# Designing an antibody Fv against a Sphingomonas toxin

Target, a toxin from Sphingomonas (possibly one domain of it): MRQLTILPDARDDLRAIEHYSIQEFGVAVADEYMNRIERALDRLLDYPESGPLYPGIRPPVRYLSVGSHHLFYDFDGQRITVARILHQATVPDDWL

Starting Fv, numbered sequentially along each chain: VH: DVQLQESGPGLVKPSQSLSLTCSVTGYSITSGESWNWIRQFPGNKLEWMGYISFMGRTKYNPSLKNRVSITRDTSKNQFFLKLNSVTAEDTARYYCTRGWYNMGYWGQGTLVTVSA VL: DIVMTQSQKFMSTSVGDRVSITCKASQNVDNFLAWYQQKPGQSPKLLIYSASRRYTGVPDRFTGSGSGTDFTLTINNMKSEDLADYFCQQAYSTQLTFGAGTKLELK

This is the structural model for those sequences.
């Protein structure tokens, strides 16, 4: 089984998403959304190359869309590393 | 390689609390996944008790009626089970596991007997 | 909660046989269904997830099928090391639930 590592910045991104979602939509909606993100992360364990390369980014990075967010990750053949989880309107060059 | 190991008292008196520790090596409990407690009764029935996620989010089996709490110490790479107000019906083998939906990693399990 | 029913508690079989173990969910669980094998004195081991996907290291004689409410674990060319308890588990809801198990025995 492949291994998944969610880097500290991506964990902070998740905390921010959860906090915002609770504030704006309440605990039940936020919990559902966080579950959707976790299911997408679990799918990467089975399908690590399912995310396309993000256009114009060097070095190359893959992404997967979930709701209003992109999960930015890399796969080295054994380990899946999630670097950031950014709102789909965010220009990723600023953090990558 | 990832390993999980349960520890704690094997004997607990009725009305007291059961406390167990899962020690994890080879993977940080903050790096991903959910960290579960599952118990197996005499007669082999399996019951999921709850989890703490890599983010620290908790979910509990409602059938345990708020008797259960799961906490963690990320600096020791450990997570904990507390089950309050135990009775003989809580006698079981207790496992810690890693997995969101499918439990691919299990500890060896520890037998806890509730008896006067 | 979602009740998982394994209607046969015991199944008698012989080495070389094709064995099918069934599991029924009380409501739709899509393909969020896992199968576990447990040998005496051991922890459960994941065999099948997502109804039909074999976990790492699981022999191809184990196959999972079904979706929705009706699921089957099939062992082709049964071997003596396959004598064990088998449990299904749904992950459609956050409250994970298991079947009561099916014990596979020699005739």

All structures and binding outcomes here are computed predictions, not experimental measurements.

## Trial 1

Next to the parent sequence, the variant with heavy F54Y, heavy Y101R and light Y49R is predicted to bind much worse. In the parent, heavy F54 rests against target I6, R11 and L14, heavy Y101 against target R39 and D42, and light Y49 hydrogen-bonds to target D46. The variant cannot be placed reliably, so its contacts are unknown. An arginine beside target R39 may be repelled.

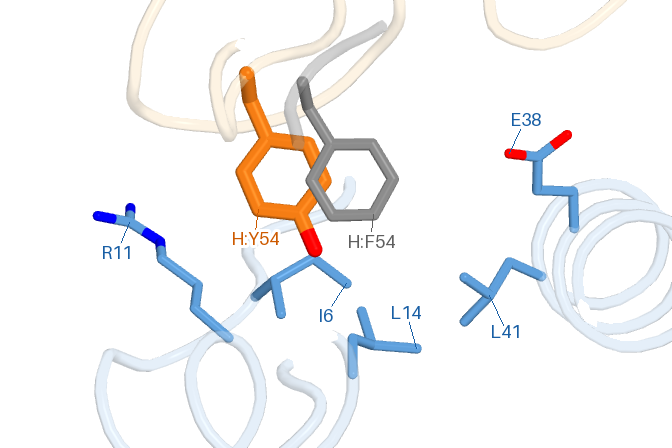
Heavy F54Y near target I6, R11 and L14, with the old side chain gray, the new one orange and target residues blue. In every panel, a dashed line is a polar contact in that particular model; the discussion ignores those that don't recur across predictions.

## Trial 2

For heavy R98V with light T56H and A91V, we'd expect binding to be far weaker than the parent's. Heavy R98 and light T56 only graze the target, while the light A91 backbone hydrogen-bonds to target R39. None of the replacements keeps a stable contact. The Fv shifts, gaining hydrogen bonds to target E38 and R39 elsewhere but losing the backbone pairing of heavy S31 with target I6.

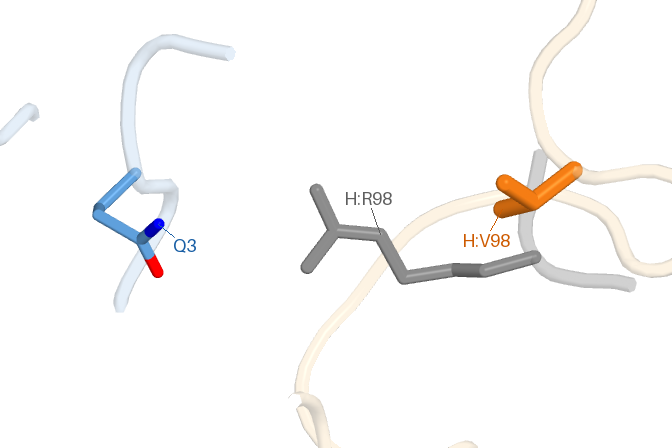
Heavy R98V beside target Q3.

## Trial 3

The variant with heavy M55L, heavy Y101D and light T94N seems, in the model, to bind far less strongly than the parent. Heavy M55 originally lies against target R11, L14 and R15, heavy Y101 hydrogen-bonds to the backbone of target R39, and light T94 brushes target N35. No dependable complex emerges to show which change matters.

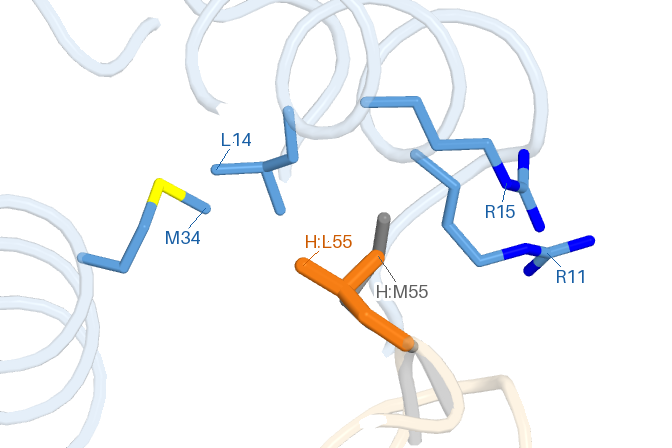
Heavy M55L, overlaid on the parent's pose, near target R11, L14 and R15.

## Trial 4

Compared with the parent, the heavy E33Y and K59S variant is predicted to bind better. Heavy E33, in CDR-H1, holds a negative charge close to target D42. Tyrosine removes that charge, hydrogen-bonds to the backbone of target L4 and leans on target L45. Heavy K59S gives up a salt bridge to target D31, so relieved repulsion and new packing plausibly outweigh that loss. Both mutations join the parent sequence.

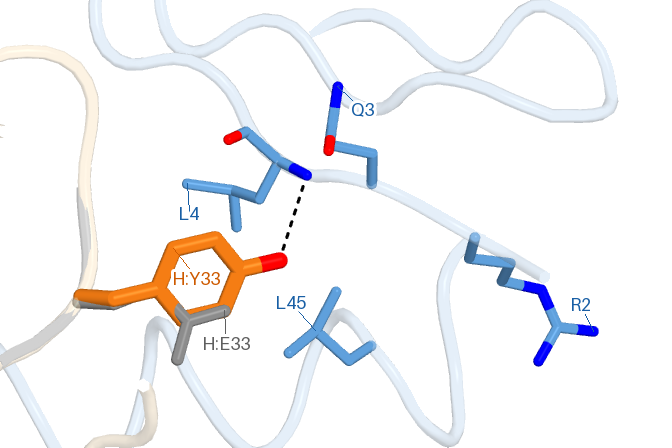
Heavy E33Y among target R2, Q3, L4 and L45.

## Trial 5

With heavy Y27M, heavy Y105I and light A91E, we'd expect much weaker binding than the parent's. The two tyrosines cover the target's N-terminal residues, heavy Y27 at Q3 and L4 and heavy Y105 at M1. The variant's placement is uncertain, but losing both rings could loosen this edge, and the glutamate could be repelled by target D42.

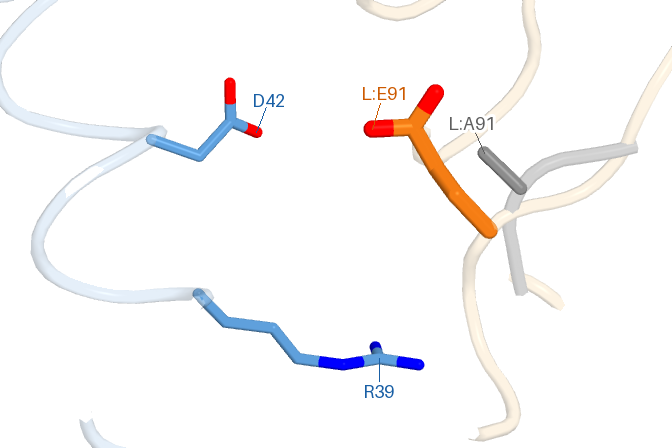
Light A91E near target R39 and D42.

## Trial 6

The modelled heavy W100R, Y101D and M103L variant appears to bind more strongly than the parent. In CDR-H3, heavy W100 and Y101 lie against the target helix around E38 to D42. After a shift in pose, heavy R100 forms salt bridges with target E38 and D42, and heavy D101 with target R39 and R43. Heavy position 103 makes no lasting contact either way.

Matching the helix's mixed charges probably explains the gain. Heavy Y101D also appears in trial 3, so its value may depend on its neighbours. All three mutations are carried forward.

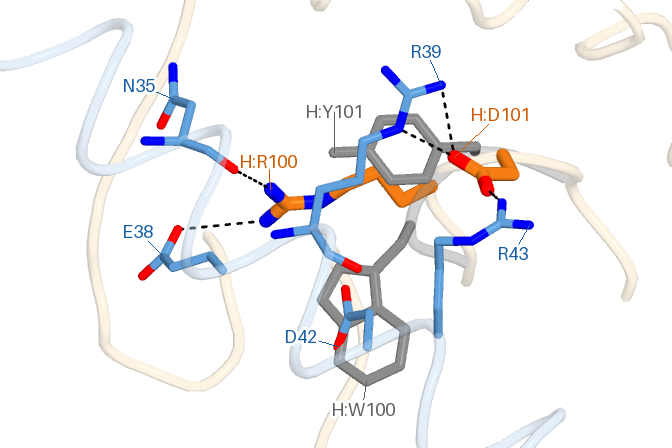
Heavy W100R and Y101D by target E38, R39, D42 and R43, with the old binder overlaid on the new pose.

## Trial 7

Next to the parent, the heavy S34H, F54E and D101Q variant is predicted to bind far worse. Heavy S34 skims target D42, and heavy F54 now nestles against target L4, I6, L41 and D42. No trustworthy pose results. Likely costs are a charge on that largely hydrophobic patch and the loss of heavy D101's salt bridges.

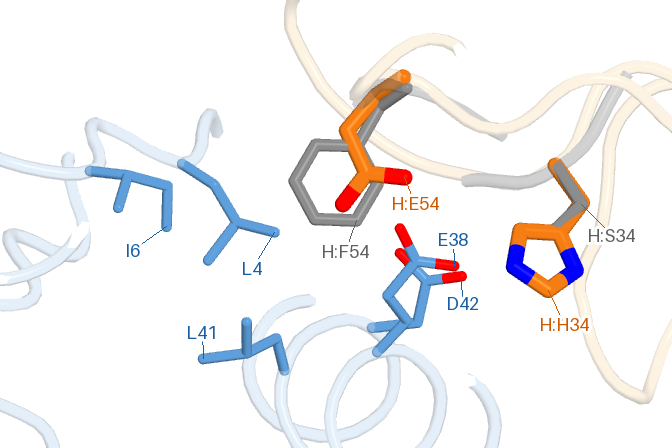
Heavy F54E and S34H, overlaid on the parent's pose, near target L4, I6, L41 and D42.

## Trial 8

For heavy S34A and M55L with light A91S, we'd expect stronger binding than the parent's. Heavy A34 still only skims target D42, heavy L55 keeps the contact with target E38 but drops L14, and light S91 retains the backbone hydrogen bond to target R39. These contacts do not explain the gain, though new hydrogen bonds elsewhere may: heavy R57 to target D31 and N35, and light T94 to target N35. All three mutations enter the parent sequence.

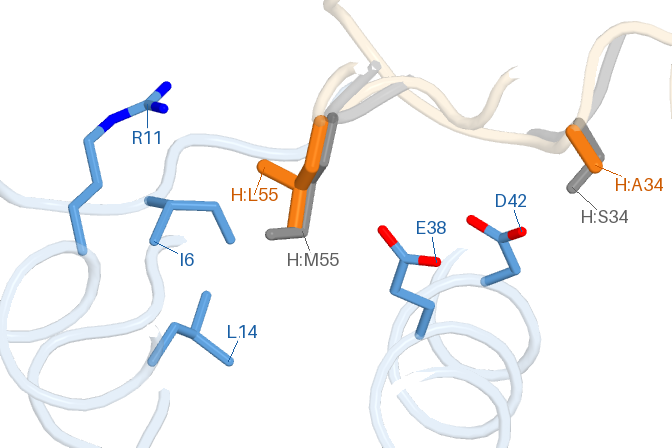
Heavy M55L and S34A with target L14, E38 and D42.

## Trial 9

The heavy G32D and F54V variant seems, by prediction, to bind much less strongly than the parent. Heavy G32 sits close to target L4, D42 and L45, where aspartate could bring crowding and repulsion. Valine may be too short to cover target L4, I6 and L41 as heavy F54 does. Without a reliable pose, both remain inferences.

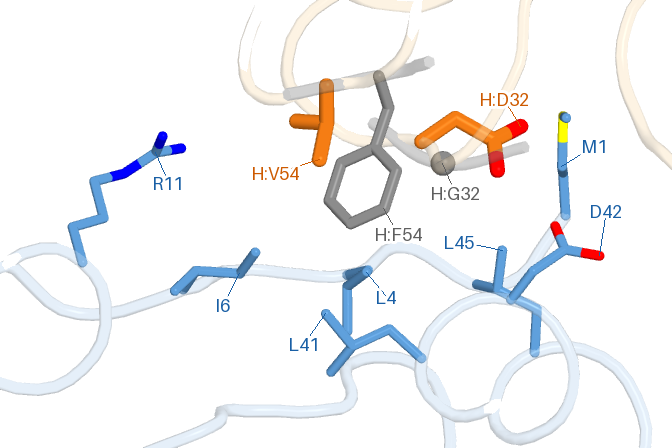
Heavy F54V and G32D near target L4, I6, L41, D42 and L45.

## Trial 10

Against the parent, the heavy S31R, G32R and R57E variant is predicted to bind far worse. Heavy R57, in CDR-H2, forms salt bridges with target E18, D31 and E38, so reversing its charge probably turns attraction into repulsion. The new arginines may also crowd the backbone pairing of heavy S31 with target L4. The model settles on no convincing complex.

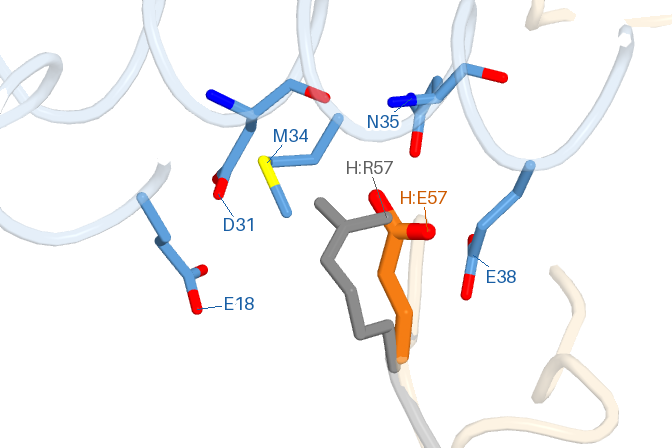
Heavy R57E, overlaid on the parent's pose, near target E18, D31 and E38.

## Trial 11

For heavy S59R and R100W with light Y92R, we'd expect weaker binding than the parent's. Heavy position 59 goes from grazing target N35 to forming salt bridges with target D31 and E32. Heavy W100 covers the same residues as the arginine, but trades salt bridges with target E38 and D42 for a hydrogen bond to D42. Light position 92 loses its backbone hydrogen bond to target R39, and heavy R57 loses several polar contacts. Together, the losses apparently outweigh the new bridges.

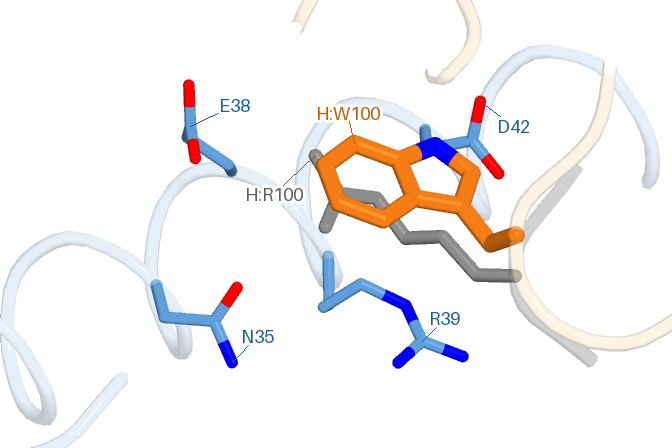
Heavy R100W by target E38, R39 and D42.

## Trial 12

In the model, the heavy Y27R and R100K variant appears to bind far less strongly than the parent. Heavy R27 preserves the tyrosine's contacts with target M1 and R2. Heavy K100 stays positive but contacts target N35 instead of bridging target E38 and D42, suggesting that arginine's broad, forked tip matters. Heavy S31 also loses its backbone pairing with target L4.

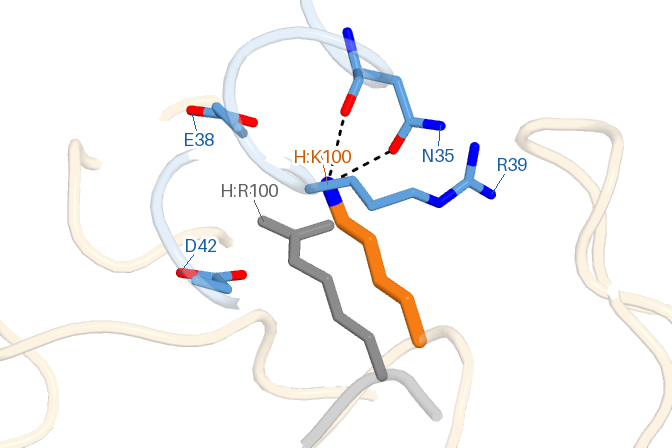
Heavy R100K near target N35, E38 and D42.

## Trial 13

Next to the parent, the heavy Y27F, F54Y and R57T variant is predicted to bind much worse. Its pose is unresolved. Threonine cannot reproduce heavy R57's salt bridges, phenylalanine lacks the hydroxyl that may link heavy Y27 to the backbone of target R2, and heavy Y54 adds a polar group to a hydrophobic patch. Any of these could contribute.

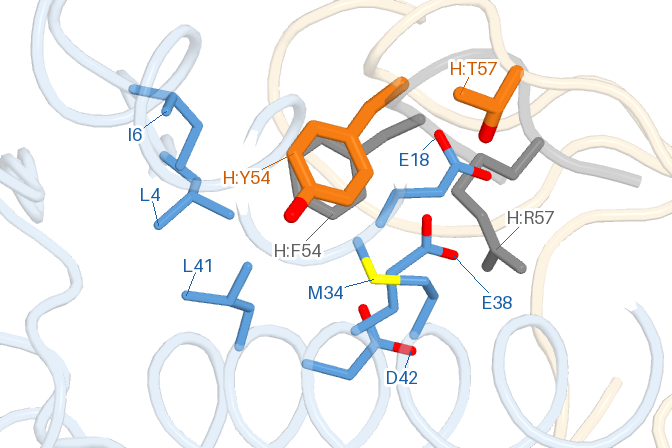
Heavy F54Y and R57T near target L4, I6, E18, E38 and L41.

## Trial 14

With heavy S31P, S53R and R100I, we'd expect far weaker binding than the parent's. Proline may distort the pairing of heavy S31 with target L4, arginine may not fit where heavy S53 hydrogen-bonds to target E38, and isoleucine cannot form heavy R100's salt bridges. No credible pose is available to check these ideas.

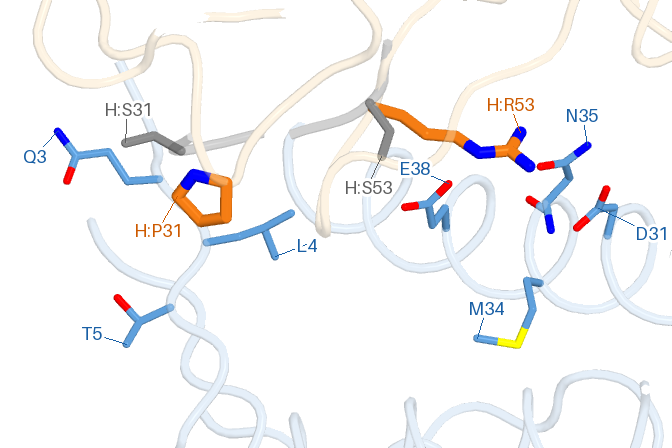
Heavy S31P and S53R, overlaid on the parent's pose, near target Q3, L4 and E38.

## Trial 15

The heavy Y27D and S31G variant seems, by prediction, to bind less strongly than the parent. Heavy D27 only brushes target M1 and loses the hydrogen bond to target R2. Heavy G31 gives up the contact with target Q3 and the backbone pairing with target L4. A looser hold on the target's N-terminus is the likely cause.

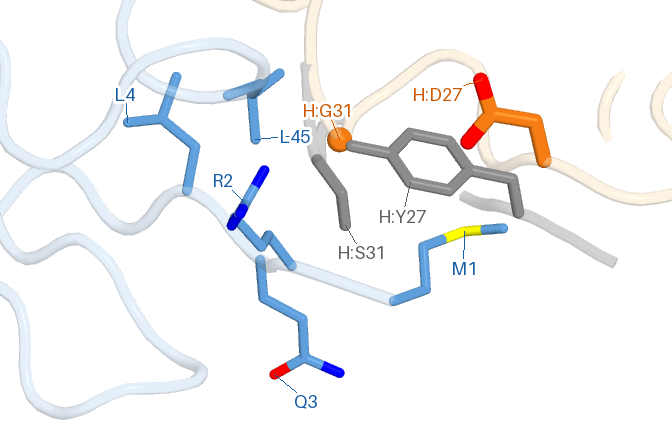
Heavy S31G and Y27D along target M1, R2, Q3 and L4.

## The final design

The best design comes from trial 8. It carries heavy E33Y, S34A, M55L, K59S, W100R, Y101D and M103L, plus light A91S. It is predicted to bind far better than the starting Fv, with a confidently modelled interface.

Final sequence: VH: DVQLQESGPGLVKPSQSLSLTCSVTGYSITSGYAWNWIRQFPGNKLEWMGYISFLGRTSYNPSLKNRVSITRDTSKNQFFLKLNSVTAEDTARYYCTRGRDNLGYWGQGTLVTVSA VL: DIVMTQSQKFMSTSVGDRVSITCKASQNVDNFLAWYQQKPGQSPKLLIYSASRRYTGVPDRFTGSGSGTDFTLTINNMKSEDLADYFCQQSYSTQLTFGAGTKLELK

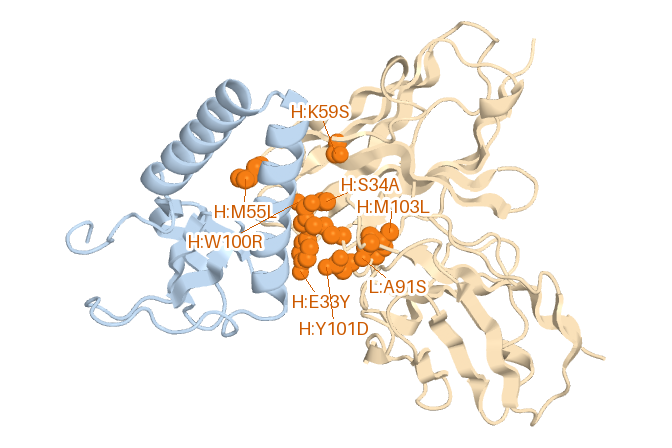
The final complex, with the target pale blue, the binder pale orange and side chains that differ from the start as orange spheres.

## What the target wants

Because every trial combines mutations, single-position preferences are inferences. The predictions favor complementary charges along the target's helices: arginine at heavy 57 for target E18, D31 and E38, arginine at heavy 100 for target E38 and D42, and aspartate at heavy 101 for target R39 and R43.

They also favor phenylalanine at heavy 54 against target L4, I6 and L41, and tyrosine at heavy 33 against target L45. Heavy Y27 and S31 hold the target's N-terminal stretch, while the backbones of light 91 and 92 hydrogen-bond to target R39.

Avoid acidic side chains at heavy 32 and 33 near target D42, bulky ones at heavy 31 and 32, and replacements for heavy F54 or R57. Even lysine appears to be a poor substitute for heavy R100.